Varying a nanobody against a Nocardia PemK/MazF family toxin

The nanobody covered a patch of the target, a type II toxin-antitoxin system PemK/MazF family toxin from Nocardia, made up of a leucine-rich loop, a helix bearing both charged and nonpolar side chains, and the acidic end of the chain. All structures and outcomes described here were computed, and none was checked by experiment.

The target sequence was: MTPKQGQIWTSTSRLTNETTRVAIVDSDLIAQARQRVIVAPVRPIREVPTALQLLTATAPDGQAVAIYDLVIVAKDTLTEHVGDLSSDALEQVKVALRARFDL

The starting nanobody was: QVQLVESGGGMVQPGGSLRLSCAASGFIPRFRVMSWVRRAPGKGPEWVSYIDTKSGRTIYADSVKGRFTISRDNAKNTLYLQMNSLKPEDTALYYCARLGFYGGKLYVYWGQGTQVTVSS

Residues are numbered sequentially along each chain, without an antibody numbering scheme. Each trial was compared with the parent sequence, the best design up to that point. All mutations were in the binder, either in its framework or in its three binding loops, CDR1 to CDR3.

Trial 1 made R32->I and V33->L in CDR1, and the pair was predicted to boost binding. Residue 32 kept its contact with target A99 but lost a salt bridge to target D102 and hydrogen bonds to the target backbone. The larger L33 still met target V95, while binder Y50 gained a hydrogen bond to target Q92. A better fit along the helix may have outweighed the losses. Both mutations were kept.

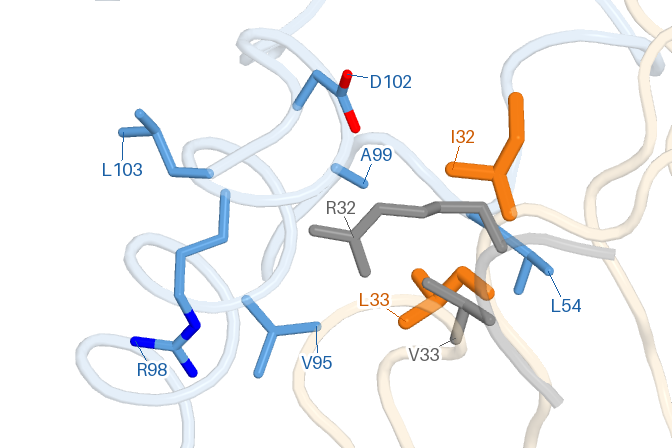
R32->I and V33->L are shown near target V95, A99 and D102, with old side chains gray, new ones orange and target residues blue. Each close-up shows one of several predicted models, with close polar atoms joined by dashes; the text follows the consensus of the predictions, so the two can differ.

In trial 2, L33->V and S35->N in CDR1 came out far behind in the prediction. L33 had rested against target V95, and S35 had grazed target L54. The variant could not be placed reliably, so thinner packing or a crowded asparagine were only possible causes.

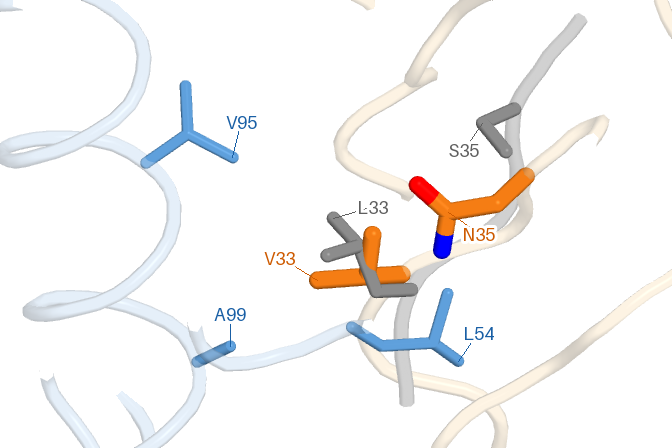
L33->V and S35->N appear with target L54 and V95.

Trial 3, Y50->F in CDR2, was predicted to diminish binding sharply. The tyrosine had lain against target Q92 and V95, hydrogen bonding to the former. Removing just its hydroxyl left no dependable binding geometry, which suggested that this position benefits from a polar group.

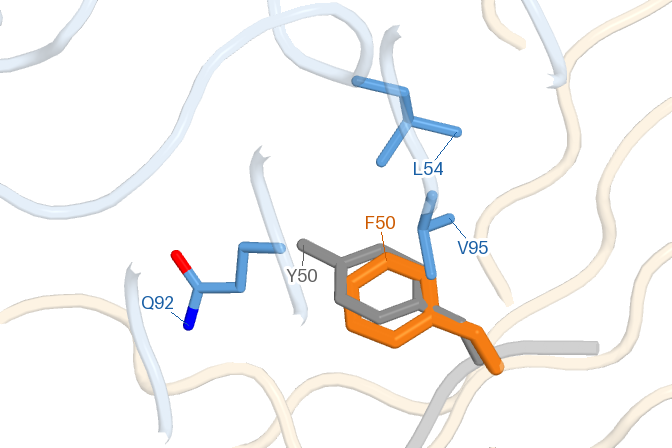
Y50->F is drawn beside target Q92 and V95.

Trial 4 combined I59->Q in CDR2 with V108->N in CDR3 and greatly underperformed in silico. I59 had contacted target E91 and V95, and V108 had covered target A51 and L54. No convincing complex emerged, perhaps because polar amides are costly to bury against nonpolar side chains.

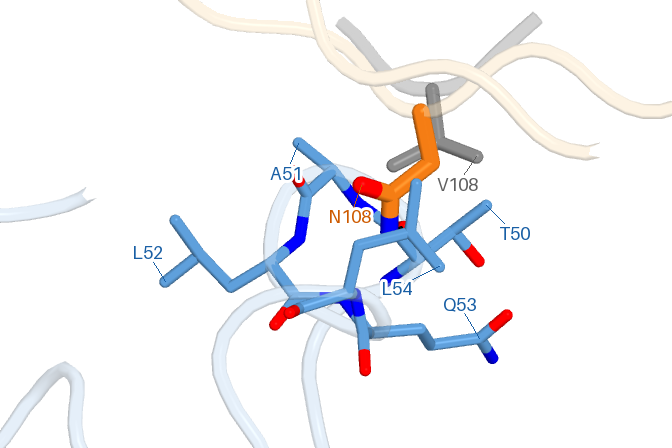
V108->N is shown with target A51 and L54.

With L33->Q in CDR1 and L99->I in CDR3, the trial 5 variant was expected to be a much weaker binder. L33 had touched target V95, and L99 had nestled against target L54 and L55. Either added polarity or altered branching could have spoiled this packing, though the variant's placement was too uncertain to tell.

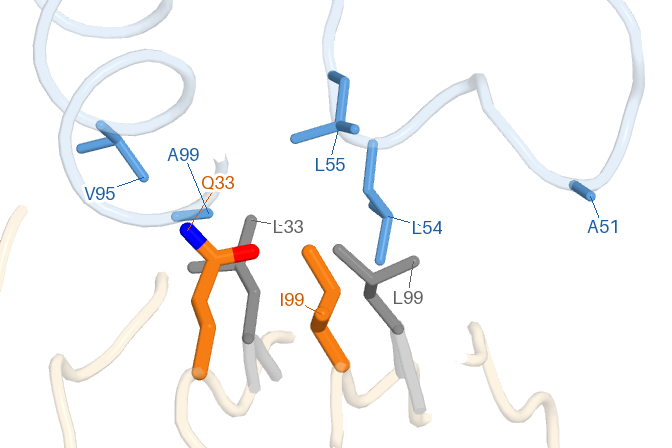
L33->Q and L99->I appear with target L54, L55 and V95.

Trial 6 put I32->P and L33->Y into CDR1 and fell far behind in the prediction. The old residues had met target A99 and V95, respectively, and the variant found no clear docking position. Proline may have distorted the loop, or tyrosine may have been too bulky.

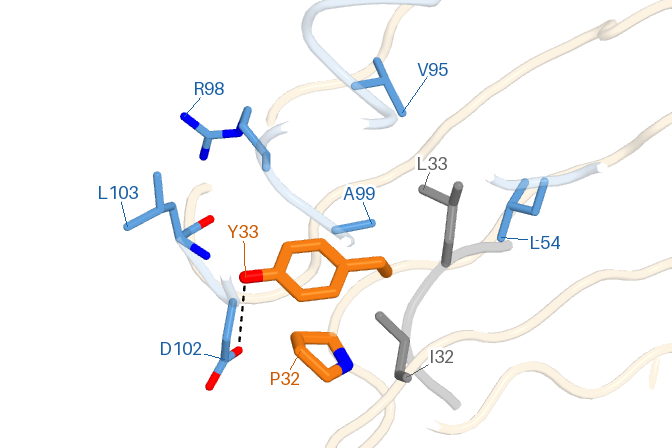
I32->P and L33->Y are drawn near target V95 and A99.

In trial 7, R57->K in CDR2 and L106->W in CDR3 underperformed in silico. Lysine lost the arginine's packing against target R98 while leaving a positive charge beside it, a plausible cost. The tryptophan only brushed target A51, A99 and R100, much as the leucine had brushed target A51 and L52.

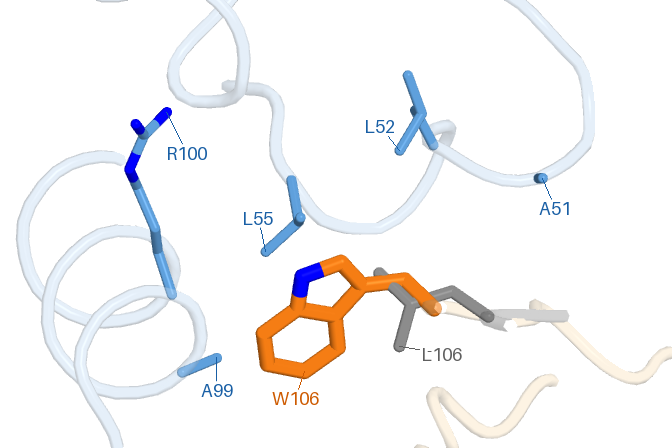
L106->W is shown among target A51, L52, A99 and R100.

Trial 8 paired I59->Y in CDR2 with Y102->G in CDR3 and came out ahead in the prediction. Y59 retained contact with target V95 but not E91, and binder residue 102 had no consistent partner in either form. These contacts did not explain the gain. Both mutations entered the parent sequence.

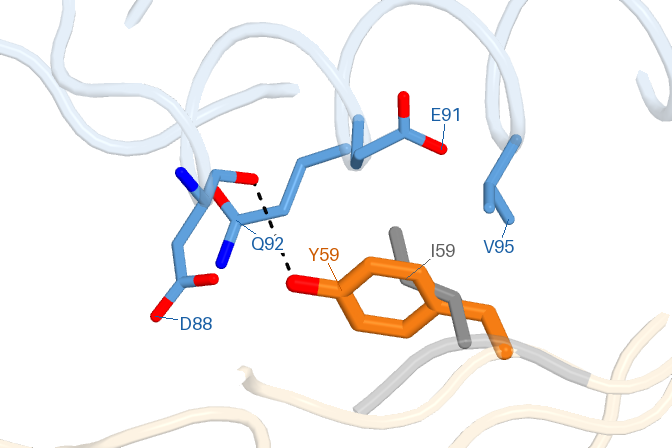
I59->Y appears beside target E91 and V95.

Trial 9, with I32->R in CDR1 and Y50->D in CDR2, outperformed the parent sequence in silico and replaced it. The restored arginine again formed a salt bridge with target D102 and hydrogen bonded to the backbone of target R98 and L103, chemistry well suited to an acidic chain end. D50 touched target V95 but no longer Q92, while framework W47 traded target L54 for D88, E91 and Q92. Neither mutation could be credited alone.

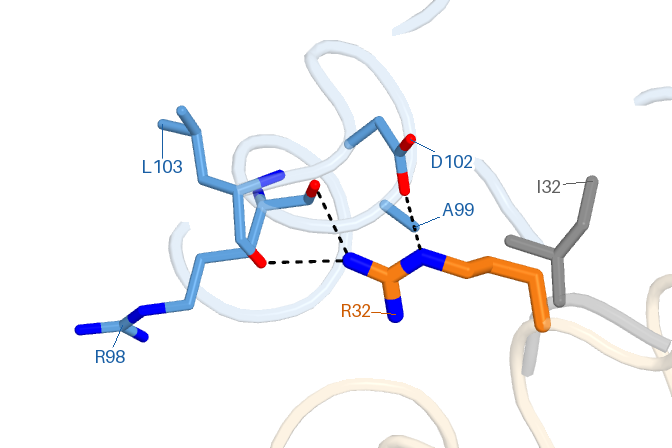
I32->R is drawn with target R98, D102 and L103.

In trial 10, Y59->I in CDR2 and V108->A in CDR3 were predicted to diminish binding greatly. Y59 had by then been contacting target E91 and V95 and hydrogen bonding to target R98. The variant docked differently, with I59 against target Q53 and L54. A108 lost the valine's hold on target A51 and L54, possibly because it was too short.

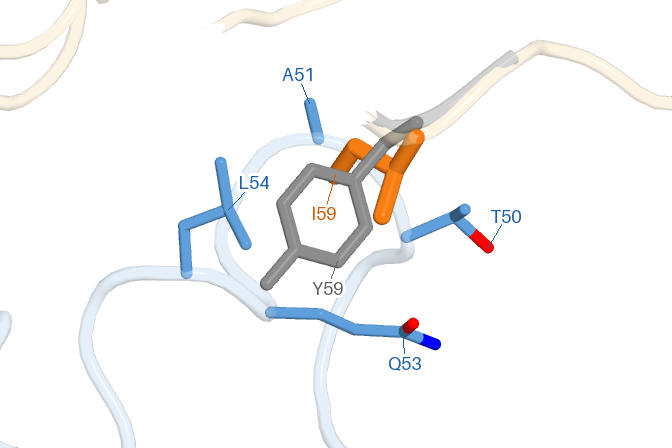
Y59->I is shown near target Q53 and L54, with the old binder laid onto the new pose.

Trial 11 introduced R98->F and V108->W into the binder's CDR3 and came out far behind in the prediction. Binder R98 had only skimmed target L54, whereas V108 had fitted against target A51 and L54. No reliable complex was obtained, and the aromatic rings may have crowded this loop.

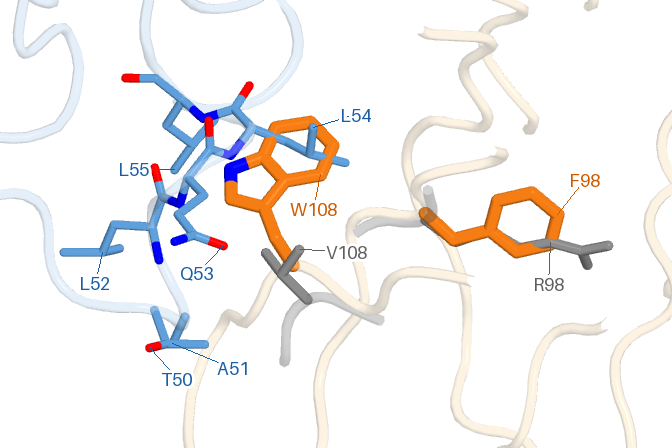
Binder R98->F and V108->W appear near target A51 and L54, with the variant laid onto the earlier pose.

Trial 12 made K54->Y in CDR2, giving what was expected to be a much weaker binder. The lysine had touched target D102 and L103, forming a salt bridge with the aspartate and a hydrogen bond to its backbone. Tyrosine merely leaned on that aspartate, implying that packing could not replace the polar interactions.

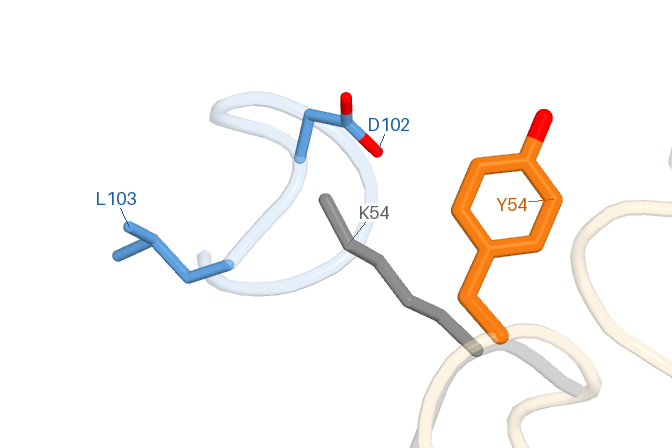
K54->Y is drawn beside target D102 and L103.

In trial 13, K54->I at the same site underperformed in silico by a wide margin. Isoleucine scarcely reached target D102, and its hydrocarbon side chain could supply neither a charge nor a hydrogen bond.

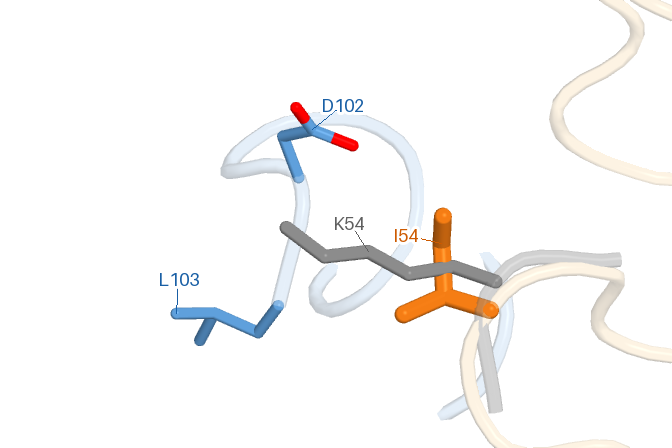
K54->I is shown with target D102 and L103.

Trial 14 joined K54->N with L106->I in CDR3 and was predicted to diminish binding steeply. N54 lost target D102 and only grazed L103, while residue 106 stayed peripheral. The binder shifted, and its W47 parted from target E91. A short, neutral polar side chain apparently could not stand in for lysine either.

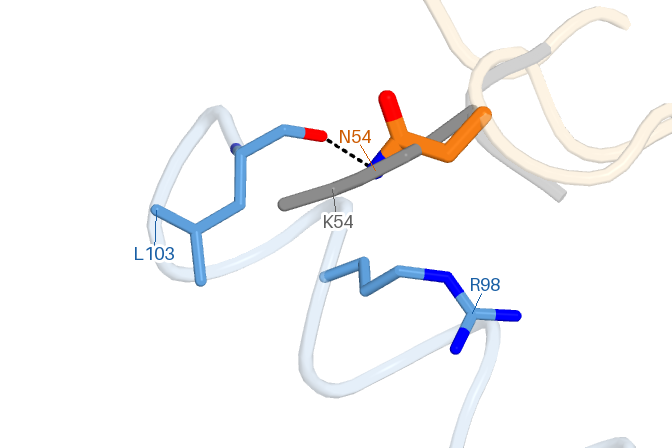
K54->N appears near target R98 and L103, with the old binder laid onto the new pose.

Trial 15, Y107->H in CDR3, was predicted to boost binding. Both rings made only glancing contact with target A51, and binder K54 lost its packing against target L103, so the contacts left the improvement unexplained. The mutation was carried forward.

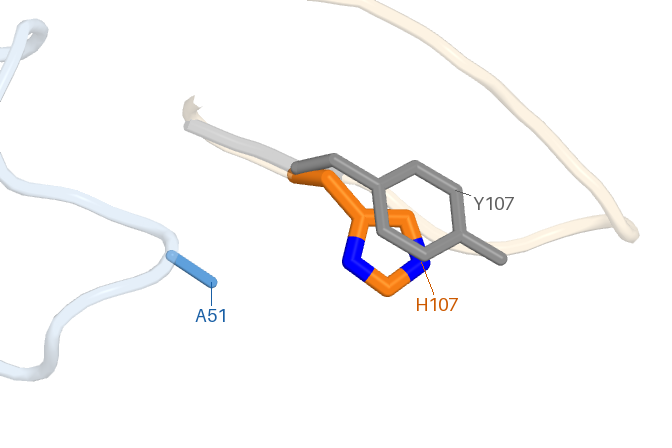
Y107->H is drawn next to target A51.

In trial 16, R32->P in CDR1 and R57->T in CDR2 finished far behind in the prediction. Threonine removed a positive charge near target R98, but proline could not reproduce the bonds from R32 to target D102 and the nearby backbone. That loss seemed the likelier cause, although no trustworthy complex was available to check.

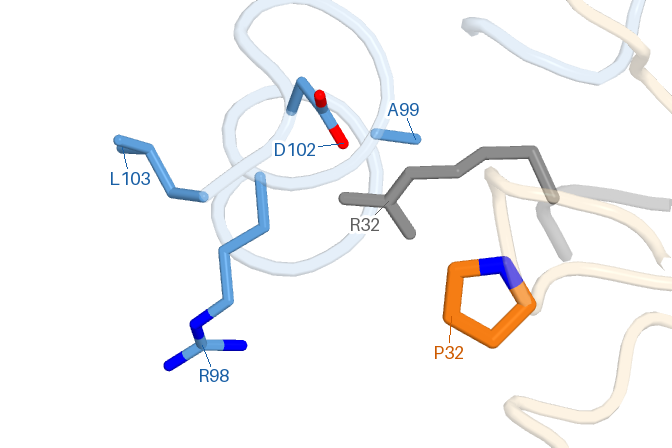
R32->P is shown with target R98, D102 and L103.

Trial 17 placed A97->D and L99->W in CDR3 and heavily underperformed in silico. Both old residues had pressed on target L54, with L99 also reaching target L55. The variant had no well-defined placement, plausibly because of a buried charge or an oversized ring.

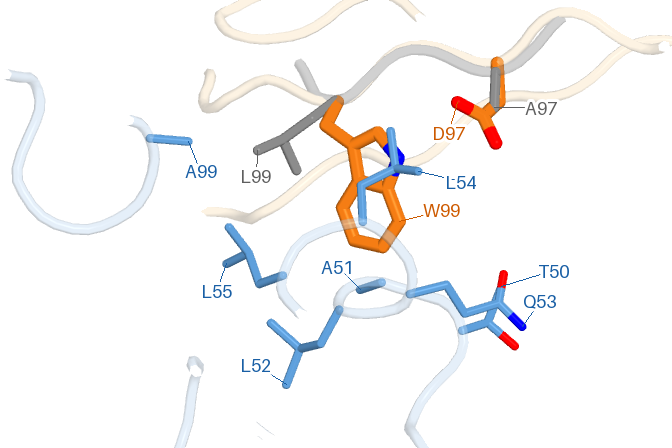
A97->D and L99->W appear near target L54 and L55, with the variant laid onto the earlier pose.

With R32->S in CDR1 and Y59->F in CDR2, the trial 18 variant was expected to be a far weaker binder. Serine lacked the reach and charge with which arginine had engaged target D102, and phenylalanine removed the hydroxyl from a ring lying on target V95. Docking was uncertain, and the two effects could not be separated.

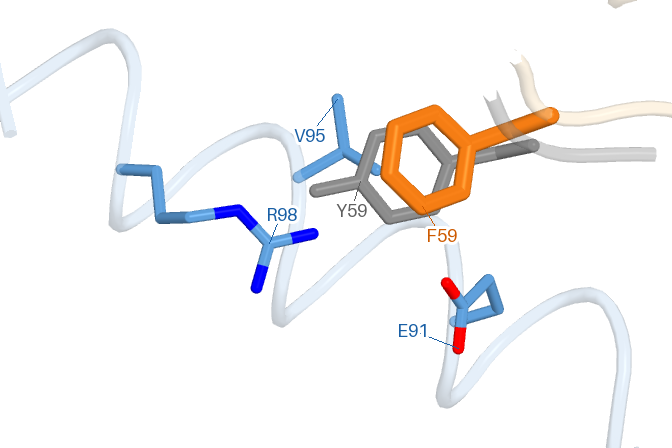
Y59->F is drawn with target E91, V95 and R98.

The best design overall came from trial 15 and differed from the start by V33->L, Y50->D, I59->Y, Y102->G and Y107->H. It came out far ahead of the start in the prediction, with a confidently modelled interface.

Its sequence was: QVQLVESGGGMVQPGGSLRLSCAASGFIPRFRLMSWVRRAPGKGPEWVSDIDTKSGRTYYADSVKGRFTISRDNAKNTLYLQMNSLKPEDTALYYCARLGFGGGKLHVYWGQGTQVTVSS

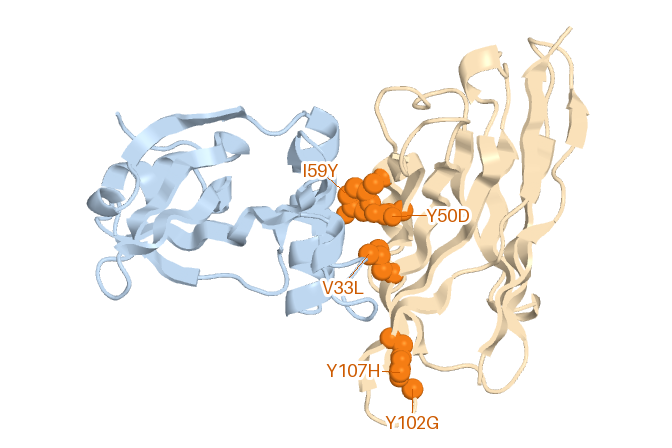
The whole final complex shows the target in pale blue and the binder in pale orange, with side chains that differ from the start as orange spheres.

The predictions favored a binder with long, positive side chains, R32 and K54, at target D102 and the neighbouring backbone. Around target V95 they favored leucine at binder position 33, tyrosine at 59 and a polar group at 50, with framework W47 and D62 meeting the helix near target D88. At the target loop containing A51, L54 and L55, they favored small to medium nonpolar side chains, the binder's A97, L99 and V108. The clearest things to avoid were a neutral residue at binder position 54 and phenylalanine at 50. Paired mutations also argued, less directly, against proline or serine at 32 and against polar or bulky replacements facing the target's leucines.